# Mutating a nanobody against the toxin RelE

The nanobody covers a surface of RelE, a bacterial addiction module toxin, where helices lie beside a strand near the N-terminus. Aromatic and aliphatic side chains mix there with lysines, glutamines and acidic residues. All structures and changes in binding described here are computed predictions rather than measurements.

Target sequence: MTLPKKEDYIFYQGEKFQVEFYFTKTGKMPAKEYLEKESLDVQVKLAALVKYIADYGRLYDITKFRKVDSRDNIFEFKPVNHRFFSFFYKGRKIIITNAYMKKSQKVSKGDLEKARNMKKAYADRIKGGIYYEKN

Starting nanobody: ELQLVESGGGLVQAGGSLTVSCAASGRTSDVVAYGWSRQAPGKERELVAVILLRSIFKYADTVKGRFTISRDNAKNTLYLQMNSLKPEDTAMYYCAAIGGDVGYQAYWGQGTQVTVSG

Modelled complex:
């Protein structure tokens, strides 16, 4: 298995942040795969939120973007009734981990736990020098 | 103001290939998606291909594996490479762009005709 290339995992390079899709050690990108299956409406709305935050550095409207987990500093993008979990990382990066369709007013605990695990895996793989391609 | 100008349409034999282009100019900084649609006489406009920001692609089932959307950011130019063309691909092909602010405005070009003869 080869690691994904920049053109596969970089969603947007903004003025303030680069936004990426998290990828597993086998190269799977859960949030990207989720987004690719969604309607154009959801895709465009997520892209607009991503572009705005990546260019301007913040978005105060909590109906669109907010912190959902203070323990591990997990944030969510909120296009329509979908939720894309993310975290900020050193090097002006935002990493989108996974997504789900909201079925209730409460955050999905299972999907949030997946996001926490992906953040930990990302950090561990960065420390081990095995996340991004060598060079 | 955002302007989209298509070019490269023409007549091609079935089984052949053709690339159409779309030059984008003006206010491109707010665009989050570029795409191609097509409209055959007497039919509804059909989405053909979309590129969302840098790395998300969407294709109509009728063109998957035959058509490829791409973009040259330096030239602000969108491309549609069409291979294994069929008479059913005959249509006016329109370039589109979607702005990312509230309202999600769609901008359209004037179209370029692609005609596939049997």

Numbering is sequential along each chain, with no antibody scheme. At the start, the binder's CDR2 lies against target F11 and the neighbouring helices, CDR1 reaches target A47, A48 and K51, and CDR3 covers target V44 and K45. Each mutant is built on and compared with the current lead, initially this sequence.

## S29D and I98P

S29D with I98P is expected to reduce affinity. Binder D29 keeps the backbone hydrogen bond to target K51, while P98 touches target L40 instead of V44. Binder Y104 also leaves V44, and R54 loses its backbone pairing with target F11. Proline may distort CDR3, but neither mutation is tested alone.

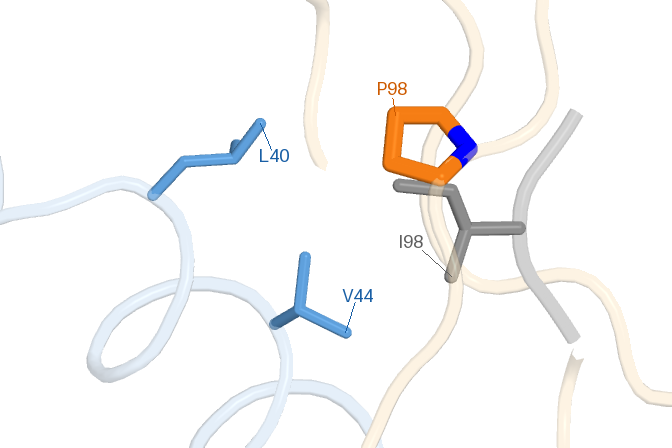
I98P beside target L40 and V44, with the old side chain gray, the new one orange and target residues blue. The close-ups each come from a single predicted structure, whose polar contacts are dashed; a bond that most other predictions lack is treated as absent in the text.

## V50E and L52F

The V50E, L52F mutant is far less likely to bind, by the model. Binder V50 originally meets target L40, and L52 sits among target F11, Q43, V44 and A47. Charge or extra bulk may suit this largely nonpolar patch poorly, but the mutant cannot be placed reliably enough to tell.

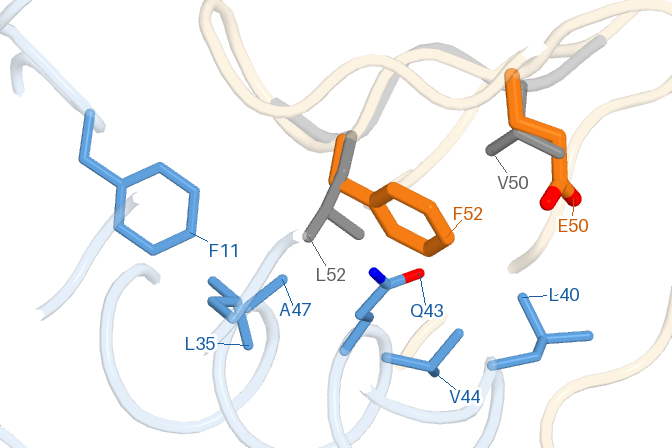
V50E and L52F with target F11, L40, Q43, V44 and A47.

## K58N

Predicted binding is improved by K58N. The binder trades a hydrogen bond to the backbone of target E38 for one to Q43. A short amide may be less costly to hold in place than a flexible lysine. This mutant becomes the current lead.

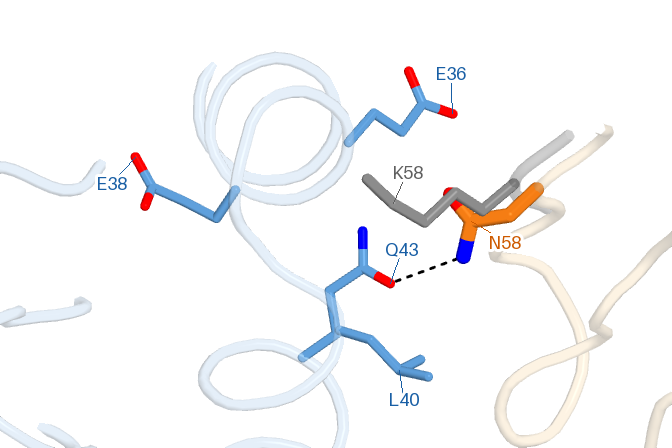
K58N near target E36, E38, L40 and Q43.

## V31I and R54Q

V31I with R54Q is predicted to be beneficial. Binder residue 31 only grazes target K51 in either form. Binder Q54 gives up arginine's contact with target I10 but keeps the backbone pairing with F11, rests against F11 and Y12, and hydrogen-bonds to the Q13 backbone. Binder V32 and L53 gain contact with target K51. A closer fit along the strand is a plausible cause, though the mutations are not separated. Both carry forward.

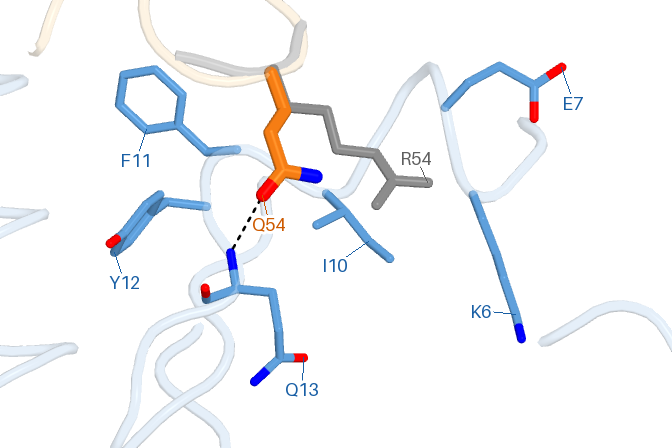
R54Q alongside target I10, F11, Y12 and Q13.

## L53Y

L53Y leaves predicted binding essentially unchanged. The binder's leucine spans target F11, Y12, A47, V50 and K51. Tyrosine loses V50 and K51 but hydrogen-bonds to the A47 backbone, so gains and losses may cancel. The current lead keeps leucine.

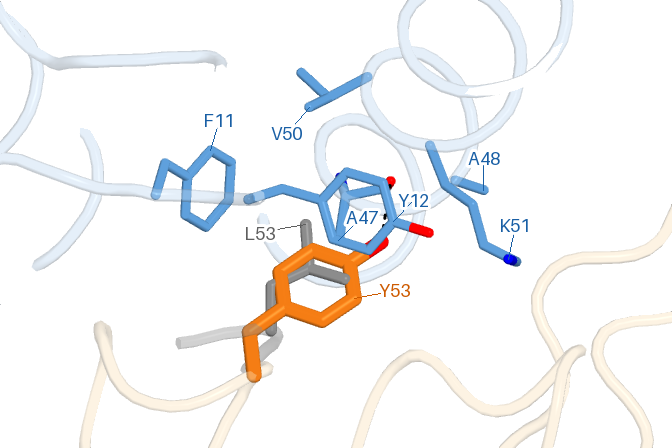
L53Y among target F11, Y12, A47, V50 and K51.

## L53Q

L53Q is expected to reduce affinity sharply. Glutamine retains only target F11, and neighbouring binder Q54 loses its backbone pairing and its packing against target F11 and Y12. A polar amide seems a poor filler for this hydrophobic site, which may also steady the adjacent backbone.

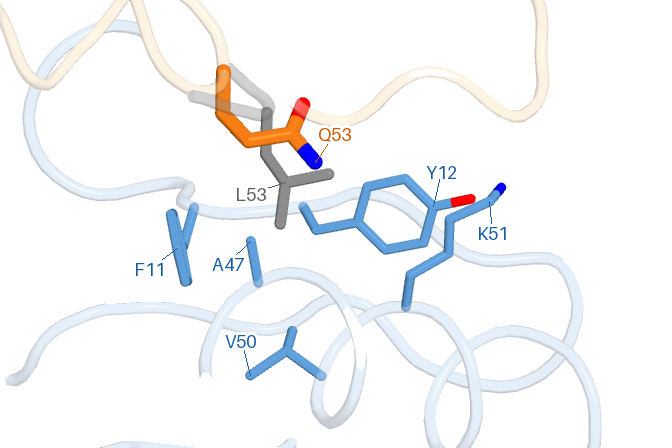
L53Q with target F11, Y12, A47, V50 and K51.

## L52V and Y104L

Together, L52V and Y104L are expected to enhance affinity. The smaller binder V52 keeps target Q43 and V44 while releasing F11 and A47, and binder L104 covers target V44 and K45 as tyrosine did. Binder V50 now reaches target L40, and binder I56 reaches target Q43. Trimming side chains may let their neighbours settle closer. Both mutations join the current lead.

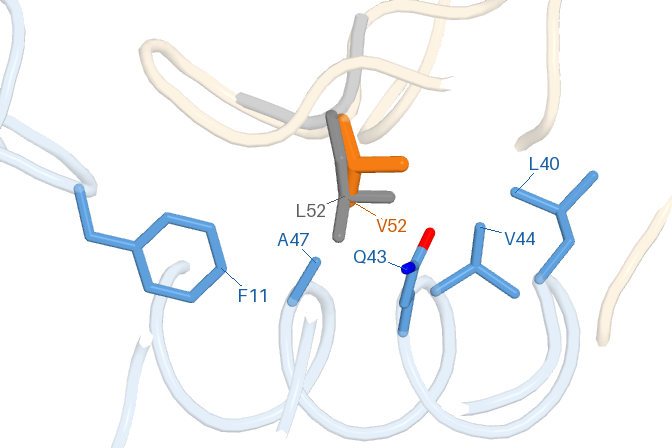
L52V facing target F11, L40, Q43, V44 and A47.

## S55W and I56N

S55W with I56N is predicted to be strongly deleterious. Binder S55 hydrogen-bonds to the target I10 backbone and, through its own backbone, to target K32; tryptophan instead leans on target D8, F11 and K32. Binder I56 nestles among target F11, F21, K32, L35 and Q43, whereas asparagine finds no stable partner. The backbone pairing at F11 also goes. Emptying a hydrophobic pocket probably contributes.

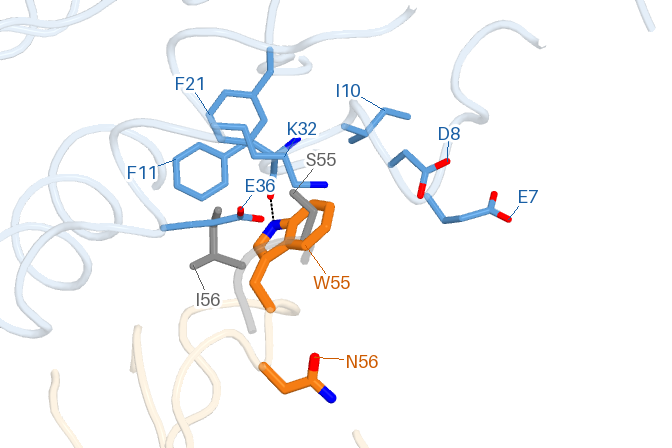
S55W and I56N near target D8, I10, F11, F21 and K32.

## S55R and I56M

Predicted binding is reduced with S55R and I56M. Binder R55 still bonds to the target I10 backbone, but no longer to K32. Binder M56 touches target L35, E36 and Q43 while missing F11, F21 and K32, and binder Q54 loses its backbone pairing. Methionine may have the wrong shape for the pocket, though arginine could share the blame.

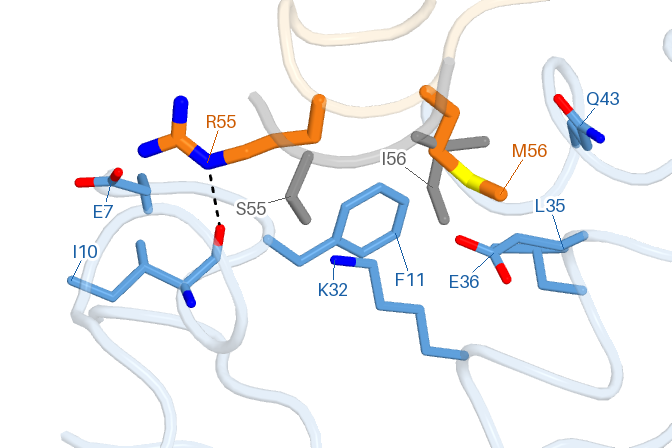
S55R and I56M with target I10, F11, K32, L35, E36 and Q43.

## A106I

A106I is predicted to be neutral. Neither side chain at this CDR3 position holds a lasting contact with the target, so the added bulk presumably has nothing to bury against. The mutation is not kept.

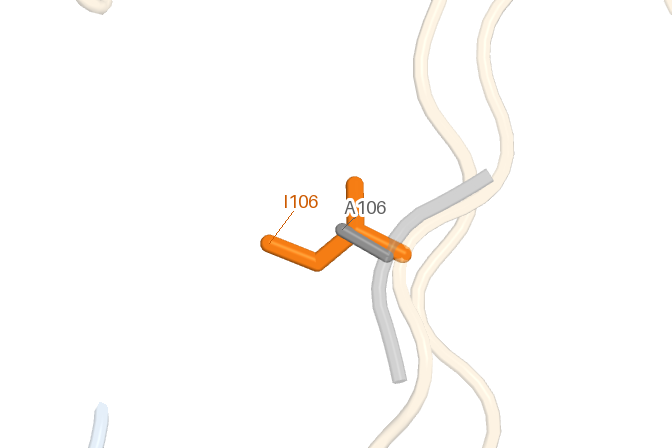
A106I, with no target residue near enough to draw.

## L53F and N58L

With L53F and N58L, predicted binding is about the same. Binder F53 keeps leucine's partners except target V50, and L58 exchanges the hydrogen bond to target Q43 for packing against L40. Binder V52 slips off target Q43 and V44. The new nonpolar contacts may simply offset the losses, and the current lead stands.

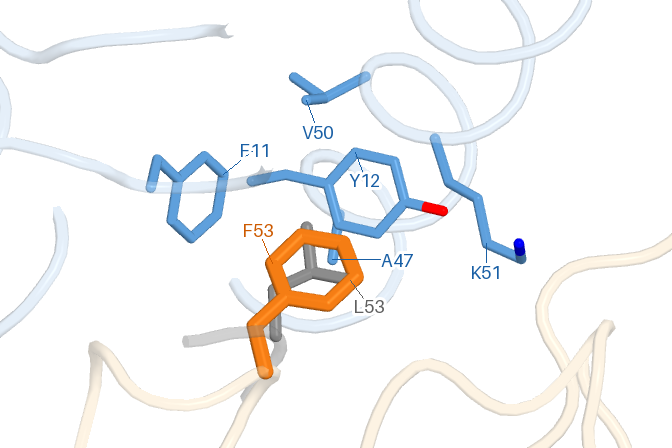
L53F against target F11, Y12, A47, V50 and K51.

## I31L

The I31L mutant is about as likely to bind as the current lead, by the model. Both isomers merely brush target K51, which suggests a peripheral position. Contacts from binder V32 to target A48 and binder L53 to target K51 lapse without evident cost. Isoleucine stays.

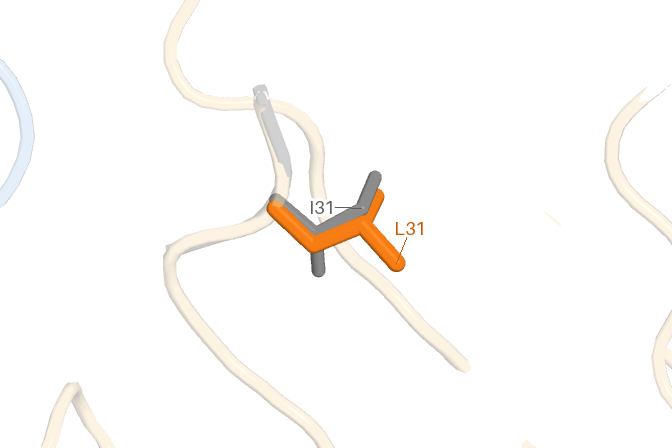
I31L, with no target residue within drawing distance.

## L53I

L53I is predicted to be deleterious. Isoleucine holds target F11, Y12 and A47 but not V50 or K51, and binder Q54 stops packing against target F11. Tyrosine loses V50 and K51 too without penalty, so isoleucine's branching next to the backbone may be the real difficulty.

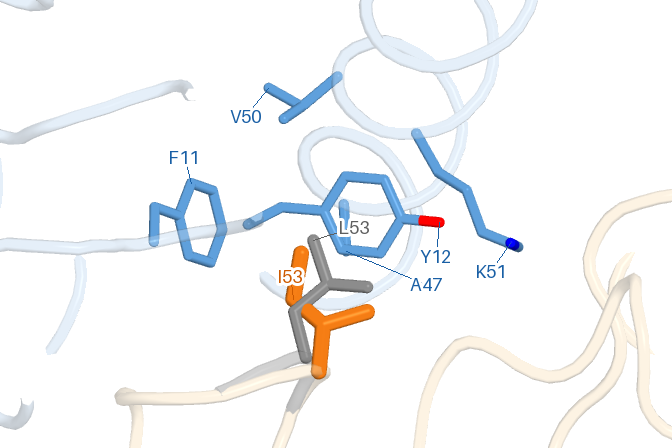
L53I beside target F11, Y12, A47, V50 and K51.

## V52I and I56N

Predicted binding is greatly reduced by V52I with I56N. Binder I52 gains target F11 and drops V44. Binder N56 hydrogen-bonds to target Q43 but abandons all of isoleucine's packing. Both mutants carrying N56 fare very badly, which points to a need for a nonpolar side chain here, although I56N is never tested alone.

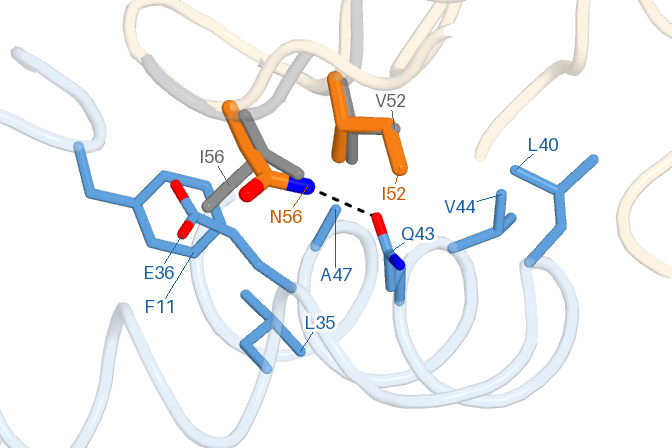
V52I and I56N among target F11, L35, Q43 and V44.

## I56T and I98L

I56T with I98L is expected to reduce affinity. Binder T56 is branched like isoleucine but smaller and more polar, and it reaches only target L35. Binder residue 98 moves from target V44 to L40, and binder V52 also loses V44. An underfilled pocket, poorer coverage of V44, or both could be responsible.

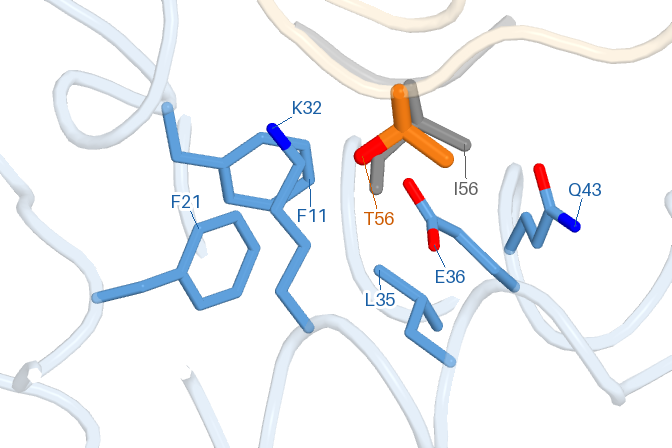
I56T with target F11, F21, K32, L35 and Q43.

## L53I and G100R

By the model, L53I with G100R is less likely to bind. Binder R100 reaches target A48, where glycine had no consistent contact. However, binder I53 again misses target V50 and K51, and Q54 loses its backbone pairing with target F11. Since L53I alone is unfavorable, the arginine appears to offer no rescue.

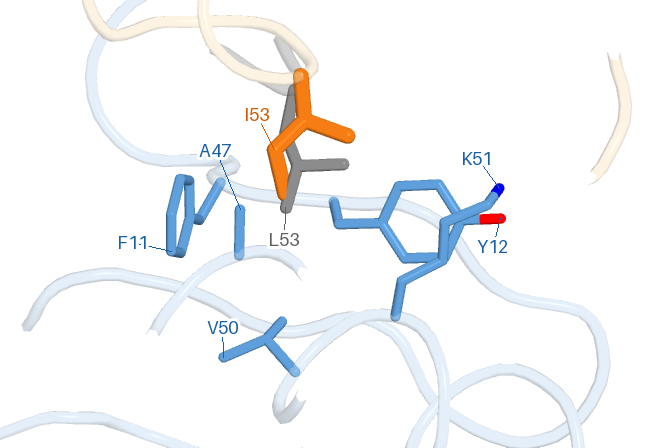
L53I near target F11, Y12, A47, V50 and K51.

## L53F and S55V

The pair L53F and S55V is predicted to be neutral. Binder F53 sits against target F11, Y12 and A47, while V55 replaces serine's hydrogen bonds with packing against target F11 and K32. Those bonds therefore seem replaceable, at least in this combination. Neither mutation is carried forward.

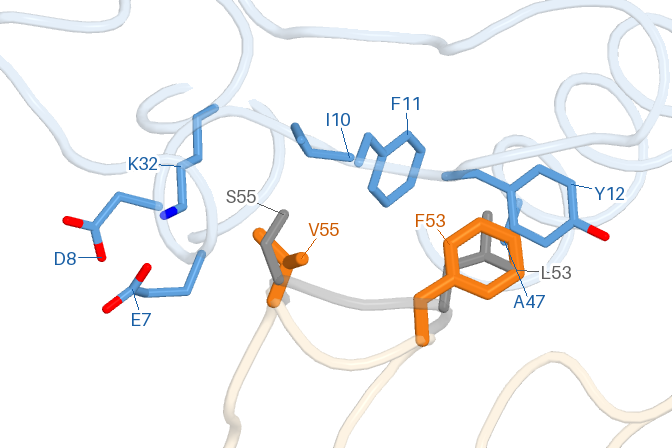
L53F and S55V beside target I10, F11, Y12, K32 and A47.

## S55D and I56L

Combining S55D and I56L reduces predicted binding. Binder D55 forms a salt bridge with target K32 but lies near the similarly charged D8. Binder L56 keeps target F11, L35 and Q43 while losing F21 and K32, and binder Q54 loses its backbone pairing. Charge repulsion and a shallower fit may outweigh the salt bridge.

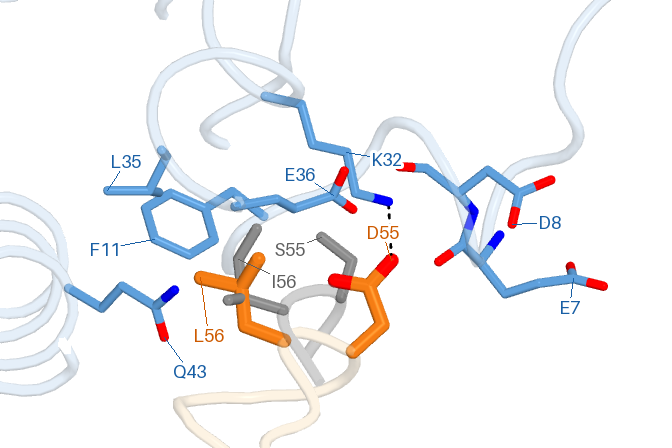
S55D and I56L with target D8, F11, K32, L35 and Q43.

## The final design: V31I, L52V, R54Q, K58N and Y104L

The best design overall combines K58N, the V31I and R54Q pair, and the L52V and Y104L pair. Its predicted binding is far better than that of the starting nanobody, and its interface is modelled with confidence.

Final nanobody: ELQLVESGGGLVQAGGSLTVSCAASGRTSDIVAYGWSRQAPGKERELVAVIVLQSIFNYADTVKGRFTISRDNAKNTLYLQMNSLKPEDTAMYYCAAIGGDVGLQAYWGQGTQVTVSG

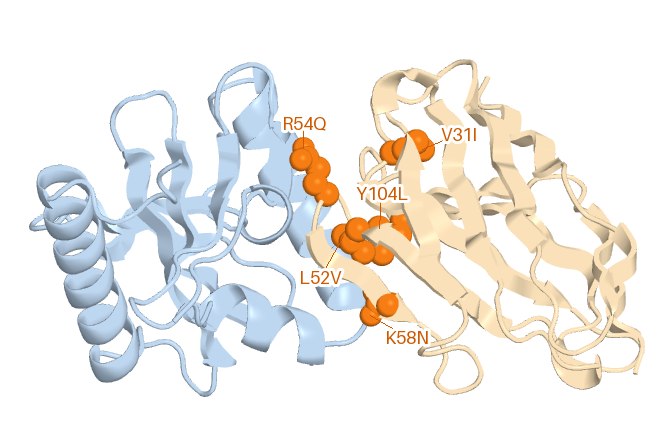
The final complex, with the target pale blue, the binder pale orange and side chains that differ from the start as orange spheres.

## What this target wants from a binder

The predictions favor an interface carried by CDR2, with hydrophobic anchors at binder positions 53 and 56 around target F11. Leucine suits position 53 and aromatic rings are tolerated, but isoleucine and especially glutamine are best avoided. At 56, only isoleucine reaches target F21, and every replacement fares worse, though always alongside another mutation.

Between the anchors, the favored design has binder Q54 paired with the backbone of target F11, a bond lost in many of the poorer mutants. Binder position 55 appears to suit a small, uncharged residue such as serine or valine, and position 58 an asparagine that bonds to target Q43.

Over target L40, V44 and K45, the predictions favor aliphatic side chains of modest size: binder V50, V52, I98 and L104. Binder S29 and V32 hold the edge at target K51. They disfavor combining charge and bulk at binder positions 50 and 52, and mutants that shift binder residue 98 off target V44.